A binder for this site has to satisfy two kinds of chemistry at once. The target, a response regulator transcription factor from Tenacibaculum (possibly just one domain of it), presents aromatic and aliphatic side chains that favor burial, beside charged residues and backbone groups that need hydrogen-bonding partners once water is displaced.

The target sequence is: MNDSIEAPIKVEEIVFRKENEERYKSLTCKEKEVFELVIKGNSTKQISEMLFIASNTVSTHRKRIKEKLELFSSSDWFKYAIAFEIPVF

The starting nanobody is: EVQLQESGGGLVQAGGSLRLSCAASGSIDNSPRAGWYRQAPGKQREVVAVILGPDYRDYVDSVKGRFTISRDNAKNTVYLQMNSLKPEDTAVYYCNVVTDLFESKTEWGKGTLVTVSS

Modelled complex:
């Protein structure tokens, strides 16, 4: 349930979702799992510990996510989280 | 390198209010995520509230309607307004600021104690 206080749904977020839905769907299940943990504020080391995989494997997933979603900056990651209503914690 | 310092904690009666401040030693204008977390003695640290960008806010269910996170980039400060405090809100409160999400760079404050007496 996303009950943001004083945050109306913006047209830009609706447009972003429509324009980027196919990119988002191209993430594998593991990539989505990593993406969601990044959005929740976890470091590569924390994700490695939580998922029981090597840190370099987490780093590889982060690179693939960046490529598939065309992420250029840290704020681009949260544009996806907001537009696709992904839990932020 | 940004350093964070919390303040505003203390002892308060149930039903009271406190405002926590998290002062950053440098600019947080470009930080995509800041948050408040809390840890009661002997318990795991839990998220309380997050703010994404300028104004997207989310809260753990137990504090919704009572707590408000905000940020003032001109003062390099993140706030947590805590109203209608309950004894179960007693914890050390920590501020967290993401400085670079892609490079996994975040900063944590040292914490401020909030004690709510019944």
């Amino acid at each position: 349930m996303n009950d943001s206080i004083e945050a109306p749904i913006k047209v830009e977020e609706i447009v972003f979702r429509k324009e980027n839905e196919e990119r988002y769907k191209s993430l594998t299940c593991k990539e989505k799992e990593v993406f969601e943990l990044v959005i929740k504020g976890n470091s590569t080391k924390q994700i490695s510990e939580m998922l029981f995989i090597a840190s370099n494997t987490v780093s590889t997933h982060r690179k693939r996510i960046k490529e598939k979603l065309e992420l250029f900056s840290s704020s681009d990651w949260f544009k996806y989280a907001i537009a696709f209503e992904i839990p932020v914690f | 390198e940004v350093q964070l310092q919390e303040s505003g904690g203390g002892l308060v009666q149930a039903g009271g209010s406190l405002r926590l401040s998290c002062a950053a030693s440098g600019s947080i204008d470009n930080s995509p995520r800041a948050g408040w977390y809390r840890q009661a003695p002997g318990k795991q640290r839990e998220v309380v509230a997050v703010i994404l960008g300028p104004d997207y806010r989310d809260y753990v269910d137990s504090v919704k309607g009572r707590f408000t996170i905000s940020r003032d980039n001109a003062k390099n400060t993140v706030y947590l307004q805590m109203n209608s405090l309950k004894p179960e809100d007693t914890a050390v409160y920590y501020c967290n600021v993401v400085t670079d999400l892609f490079e996994s760079k975040t900063e944590w404050g040292k914490g401020t104690l909030v004690t709510v007496s019944s």

Residues are numbered sequentially along each chain, not by an antibody convention. Every structure and binding outcome here is computed, and none is measured. Each mutant is made from the best design so far, the incumbent, and compared with it.

Binder Tyr59, in CDR2, only grazes target Phe89. Where Tyr59 is changed to Thr, predicted affinity is preserved, and the incumbent stays. Threonine grazes the same ring, while binder Val60 gains contact with it and Asp58 loses target Val88. The tyrosine ring apparently contributes little.

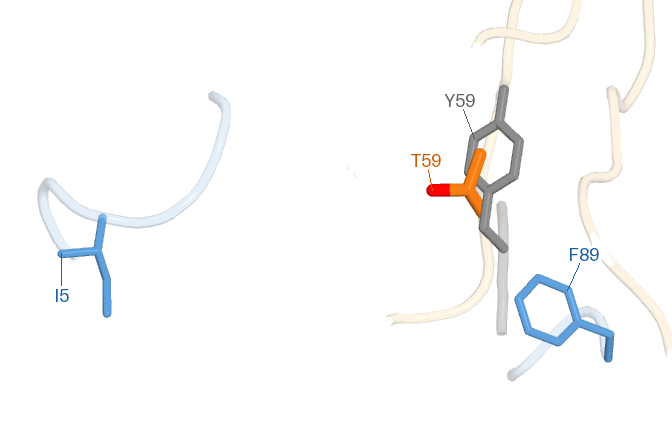
Tyr59 to Thr near target Ile5 and Phe89, with the old side chain gray, the new one orange and target residues blue. Each close-up shows one of several predicted models, with close polar atoms joined by dashes; some don't hold up in repeat predictions, and the text doesn't count them.

Binder Tyr56 lies against target Ile82 and Val88. Once Tyr56 is changed to Asn, the binder is expected to grip more loosely than the incumbent. The mutant has no reliable modelled pose, but a small amide is plausibly a poor cover for these aliphatic side chains.

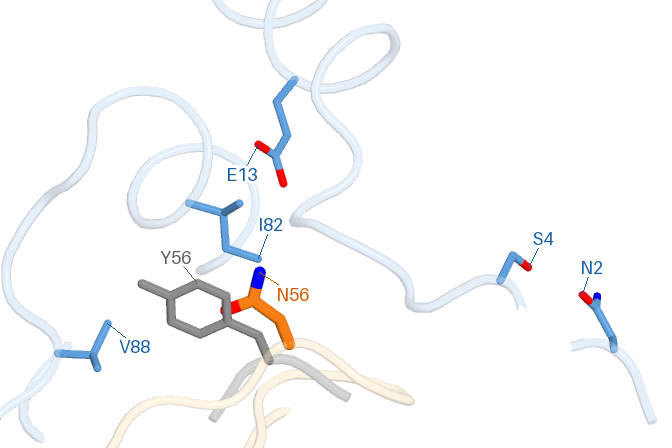
Tyr56 to Asn, with target residues including Ile82 and Val88.

The next mutant combines Val50 to Ile, Tyr56 to Phe, Tyr59 to Ile and Asp100 to Trp. Val50 rests on target Val88 and Phe89, Tyr56 on Ile82 and Val88, and Tyr59 brushes Phe89, while Asp100 has no persistent partner. In the computation, this set is predicted to weaken binding greatly. No dependable pose emerges and no single substitution can be blamed, but added hydrophobicity is evidently no guarantee of a fit.

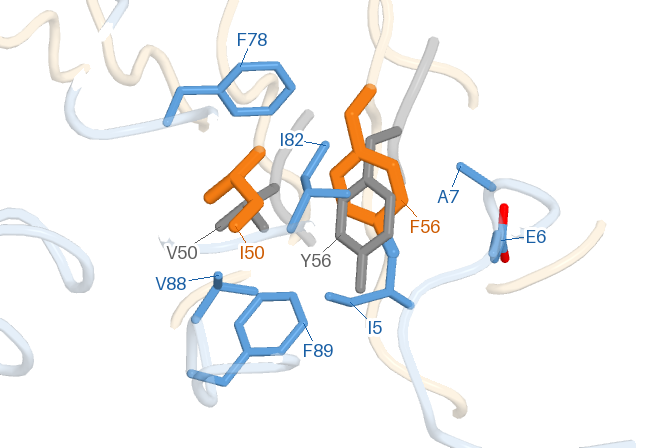
Tyr56 to Phe and Val50 to Ile, with target residues including Phe78, Ile82, Val88 and Phe89.

Binder Leu52 contacts target Phe78 and Val88. Where Leu52 is changed to Ile, modelled affinity holds about level, and leucine is retained. The isomer keeps both partners, suggesting that either branching pattern serves, although binder Arg33 loses its packing against target Lys40 and Gly41, and Asp58 loses target Val88.

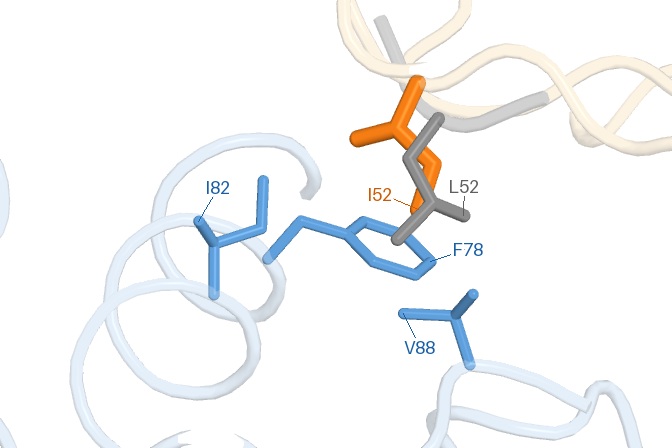
Leu52 to Ile beside target Phe78, Ile82 and Val88.

In CDR3, binder Leu101 touches target Val38, Ser74, Trp77 and Phe78, and its backbone hydrogen-bonds to Arg62. Once Leu101 is changed to Pro, the predicted grip tightens, and this mutant becomes the incumbent. Proline keeps only Ser74 and Trp77 in this model. Elsewhere, the backbone of binder Asn30 bonds to target Ser74, and Pro54 replaces Pro32 against target Phe78. Proline restricts backbone rotation, so it may hold the loop in a shape that seats its neighbors better.

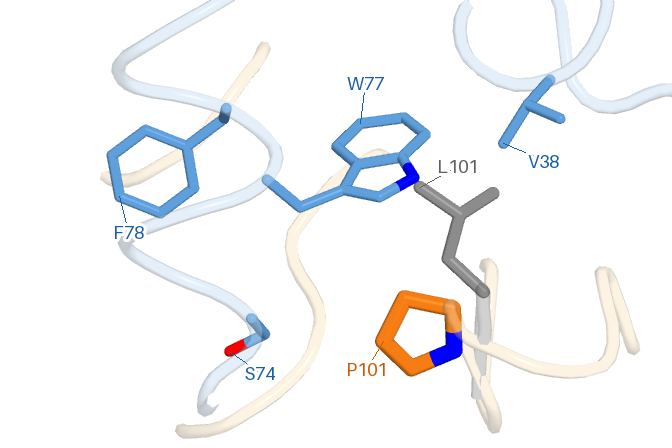
Leu101 to Pro among target Val38, Ser74, Trp77 and Phe78.

Binder Asp58 sits against target Val88 and Phe89. Changing Asp58 to Asn is predicted to strengthen binding, and the substitution joins Pro101 in the incumbent. The contacts are unchanged, so the likely explanation is charge: a neutral amide costs less to desolvate against a nonpolar surface than a carboxylate of similar shape.

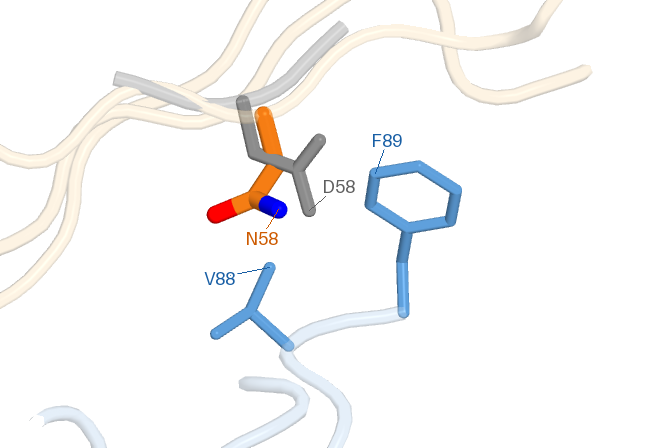
Asp58 to Asn against target Val88 and Phe89.

In this incumbent, Pro101 touches target Trp77 and makes a backbone hydrogen bond to Arg62. Where Pro101 is changed back to Leu, predicted affinity falls steeply, so proline stays. Leucine keeps both interactions and adds target Val38. Contacts therefore cannot explain the loss, which again points toward loop conformation.

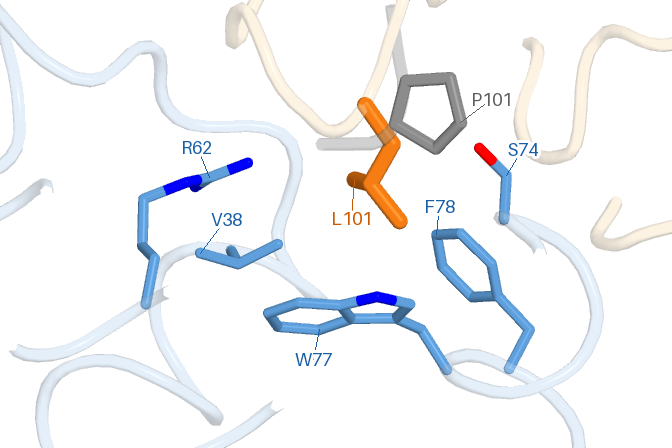
Pro101 to Leu, with target residues including Val38, Arg62 and Trp77.

Binder Tyr56 now rests on target Ile82. Once Tyr56 is changed to Val, the binder is expected to hold far more loosely than the incumbent. Valine still reaches Ile82, but binder Leu52 loses target Phe78. Since both asparagine and valine fare poorly, the size of the ring may matter, perhaps in supporting nearby CDR2 packing.

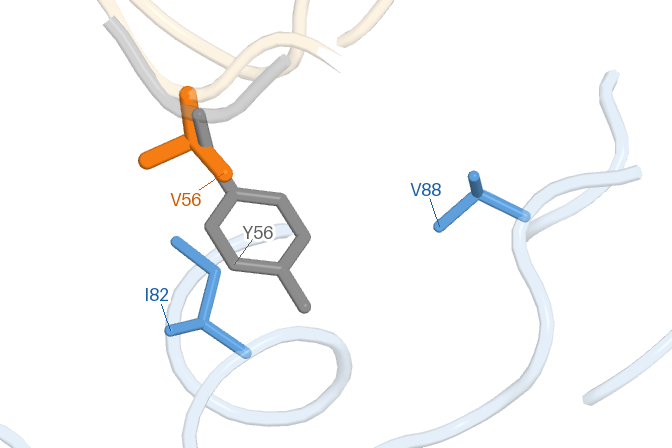
Tyr56 to Val near target Ile82 and Val88.

Binder Pro32, in CDR1, makes only glancing contact with target Ser74 and Phe78. Changing Pro32 to Asp is predicted to weaken binding. Aspartate packs against both and hydrogen-bonds to Ser74, while binder Pro54 loses Phe78. The new bond probably fails to repay the cost of placing a charge beside an aromatic ring and freeing the backbone.

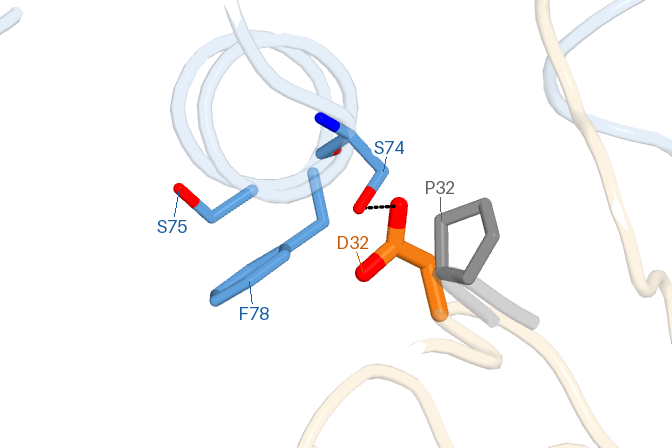
Pro32 to Asp beside target Ser74, Ser75 and Phe78.

Another mutant carries Leu52 to Met, Pro54 to Ser, Asp55 to Gly and Ser104 to Gly. Leu52 touches target Phe78 and Val88, Pro54 touches Phe78, Asp55 forms a salt bridge with Lys10, and Ser104 lies on Ser43 and bonds to Arg62. Where these substitutions are made, modelled affinity drops sharply. Met52 and Ser54 keep their partners, the salt bridge disappears, and Gly104 bonds backbone to backbone with target Thr44. The lost ion pair or a more flexible CDR2 could be responsible, but the effects cannot be separated.

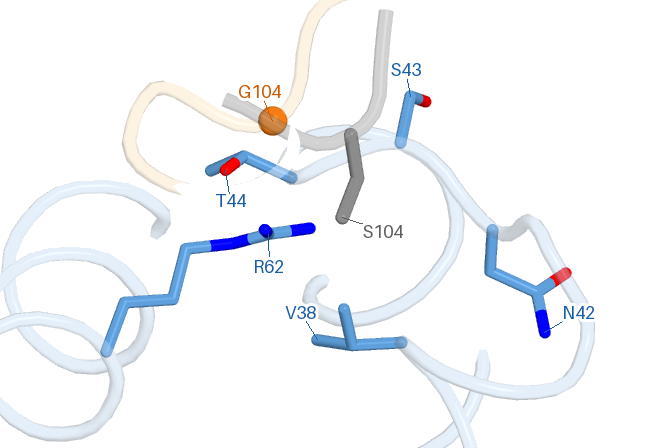
Ser104 to Gly, with target residues including Ser43, Thr44 and Arg62.

Leu52 to Trp, Asn58 to Val, Tyr59 to Met and Phe102 to Tyr are then made together. Leu52 contacts target Phe78 and Val88, Asn58 contacts Val88 and Phe89, Tyr59 contacts Ile5, and Phe102 lies on Lys66 and Trp77 with a backbone bond to Arg62. This binder is expected to grip far more loosely than the incumbent. Trp52 spreads onto target Ile39, Trp77 and Ala81 and bonds to Ser74, but Val58 loses Val88, Met59 has no steady partner, and Tyr102 loses Trp77. The bulky indole may displace its neighbors, though it is not tested alone.

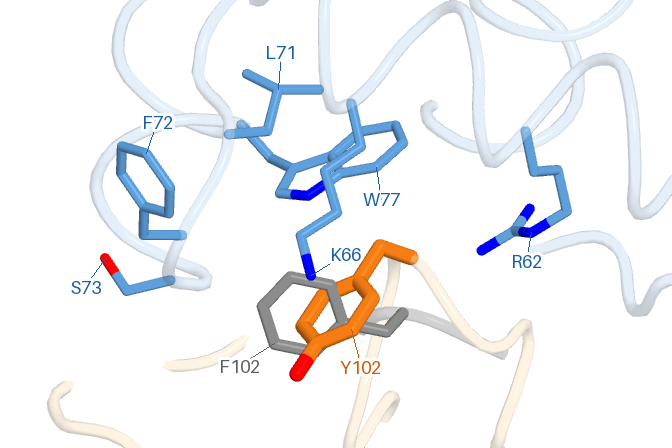
Phe102 to Tyr, with target residues including Arg62, Lys66 and Trp77.

Binder Gly53 lies just within reach of target Phe78. Changing Gly53 to Leu is predicted to weaken binding severely. Leucine finds no lasting contact, and Phe78 leaves binder Pro54 for Pro32 and Arg33. The loop may need a backbone geometry that glycine adopts easily, or may lack room for a side chain.

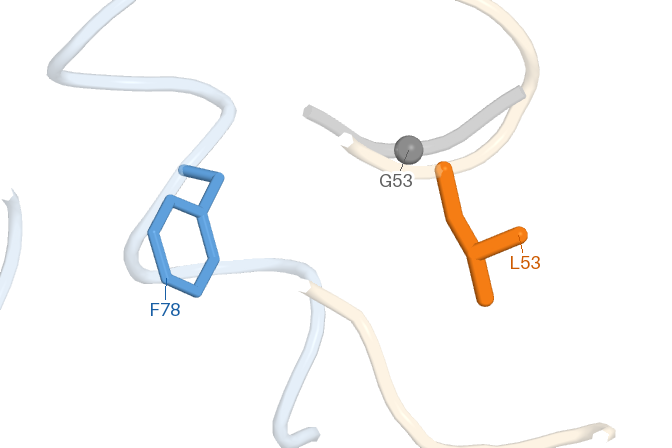
Gly53 to Leu near target Phe78.

Binder Pro54 itself leans on target Phe78. Where Pro54 is changed to His, predicted affinity slips. Histidine makes no stable contact, although binder Pro32 picks up Phe78. The compact, nonpolar proline ring seems to suit this aromatic neighbor better than a polar imidazole does.

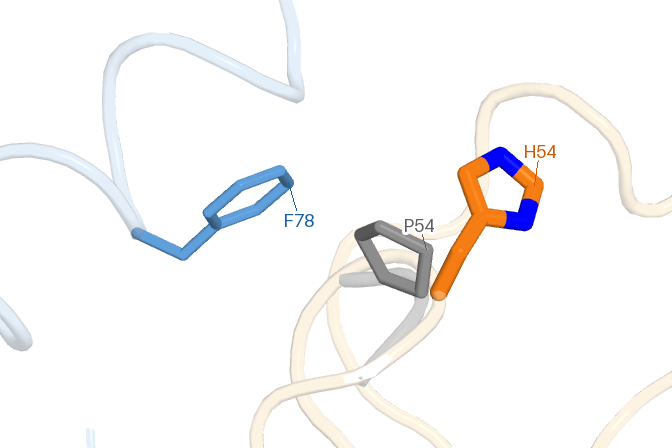
Pro54 to His near target Phe78.

A further mutant combines Arg57 to Thr, Tyr59 to Thr, Ser104 to Gly and Thr106 to Val. Arg57 has no steady partner, Tyr59 touches target Ile5, Ser104 meets Ser43 and Arg62, and Thr106 skims Gly41. Once these substitutions are made, the predicted grip is tighter, and all of them pass into a new incumbent. Gly104 bonds to the backbone of target Thr44 and Val106 packs against Ser43, while Thr57 stays unengaged and Thr59 grazes Phe89. Binder Pro32 gains target Phe78, and Val60 gains Phe89. A closer fit of CDR3 is a plausible cause, but credit belongs to the set: Thr59 alone was neutral earlier, and Gly104 also occurred in a much poorer mutant.

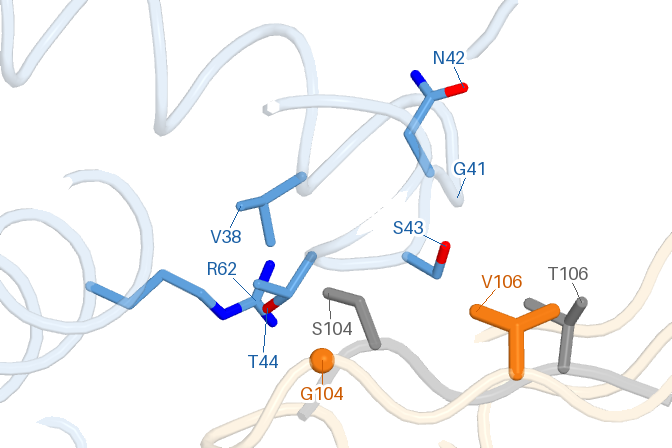
Ser104 to Gly and Thr106 to Val, with target residues including Gly41, Ser43, Thr44 and Arg62.

Next come Arg33 to Val, Val50 to Thr, Leu52 to Asn and Gly53 to Ala. Arg33 hydrogen-bonds to the backbone of target Ile39, Lys40 and Val88 and packs against Lys40, Gly41 and Trp77. Val50 covers target Val88 and Phe89, Leu52 touches Val88, and Gly53 brushes Phe78. The combination is predicted to weaken binding greatly, and it yields no trustworthy pose. It removes arginine's hydrogen-bond donors and puts polar groups against a nonpolar patch, either of which could be costly.

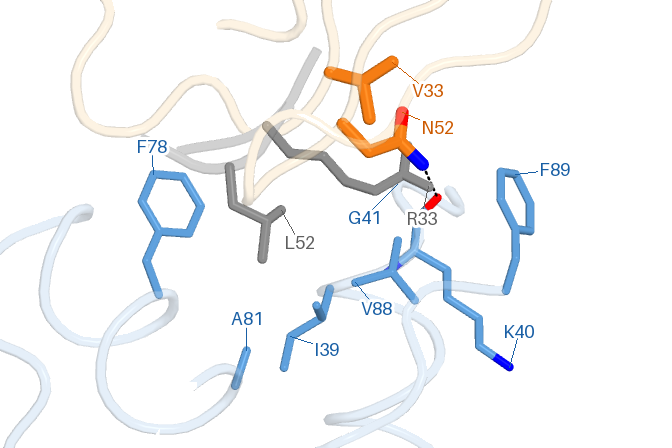
Arg33 to Val and Leu52 to Asn, with target residues including Ile39, Lys40, Phe78 and Val88.

Binder Phe102 now lies against target Lys66, Leu71 and Ser73, with its backbone bonded to Arg62. Where Phe102 is changed to Thr, modelled affinity declines. Threonine keeps Lys66 and both touches and hydrogen-bonds to Trp77, but gives up Leu71, Ser73 and Arg62. Binder Asn30 also loses its bond to target Ser74. A small polar side chain probably cannot fill the space the phenyl ring occupies.

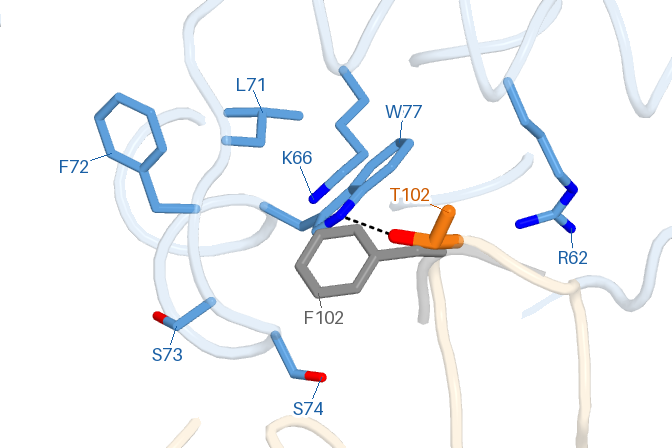
Phe102 to Thr, with target residues including Lys66, Leu71, Ser73 and Trp77.

Binder Arg33 still links the backbone of target Ile39, Lys40 and Val88. Once Arg33 is changed to Tyr, the binder is expected to grip far more loosely than the incumbent. Tyrosine keeps the bond to Lys40 and the packing against Lys40 and Gly41, but loses Ile39, Val88 and Trp77. Binder Phe102 also loses its bond to target Arg62. A hydroxyl presumably cannot replace a guanidinium group, which can donate to several backbone carbonyls at once.

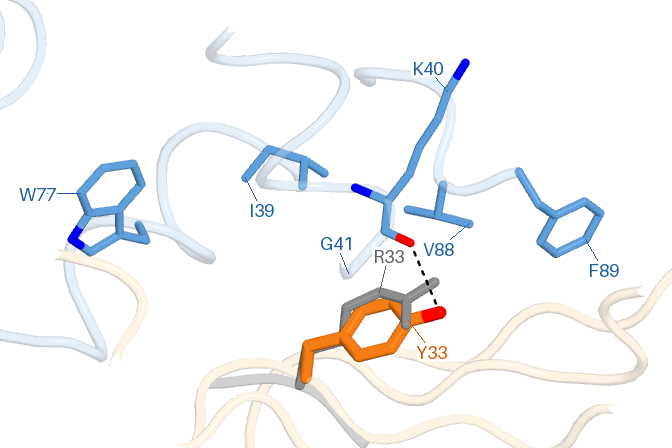
Arg33 to Tyr, with target residues including Ile39, Lys40, Gly41 and Val88.

The best design overall carries Arg57 to Thr, Asp58 to Asn, Tyr59 to Thr, Leu101 to Pro, Ser104 to Gly and Thr106 to Val. It is predicted to bind far better than the starting nanobody, with a confidently modelled interface.

Its sequence is: EVQLQESGGGLVQAGGSLRLSCAASGSIDNSPRAGWYRQAPGKQREVVAVILGPDYTNTVDSVKGRFTISRDNAKNTVYLQMNSLKPEDTAVYYCNVVTDPFEGKVEWGKGTLVTVSS

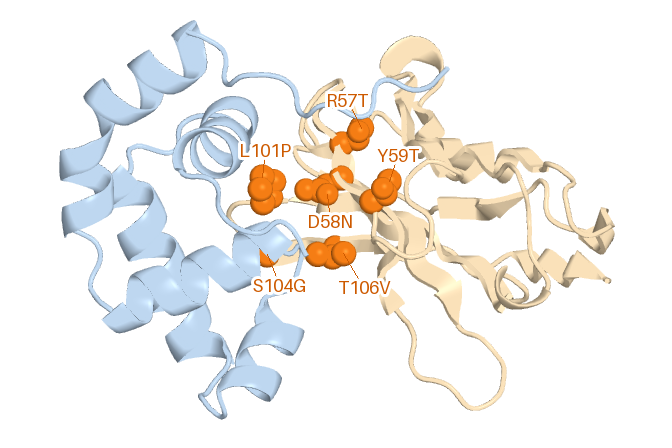
The final complex, with the target pale blue, the binder pale orange and side chains that differ from the start as orange spheres.

The predictions favor a binder with arginine at position 33, bridging the backbone of target Ile39, Lys40 and Val88. Over target Val88 and Phe89, they favor modest aliphatic residues such as Val50 and Leu or Ile at 52, with neutral Asn58 preferred to aspartate. Binder Tyr56 suits target Ile82, while Pro32, Gly53 and Pro54 suit the surroundings of target Phe78. In CDR3, they favor Pro101 against target Trp77 and the ring of Phe102 against target Lys66 and Leu71. Gly104 and Val106 fit along target Ser43 and Thr44, though their support comes only from a combined mutant.

The predictions disfavor carboxylates beside the nonpolar surface, small replacements for Tyr56 or Phe102, bulk at position 53, and the loss of Arg33 or these prolines. On this target, an extra contact or hydrogen bond appears to be worth less than a well-shaped loop whose side chains match the polarity of the surface they cover.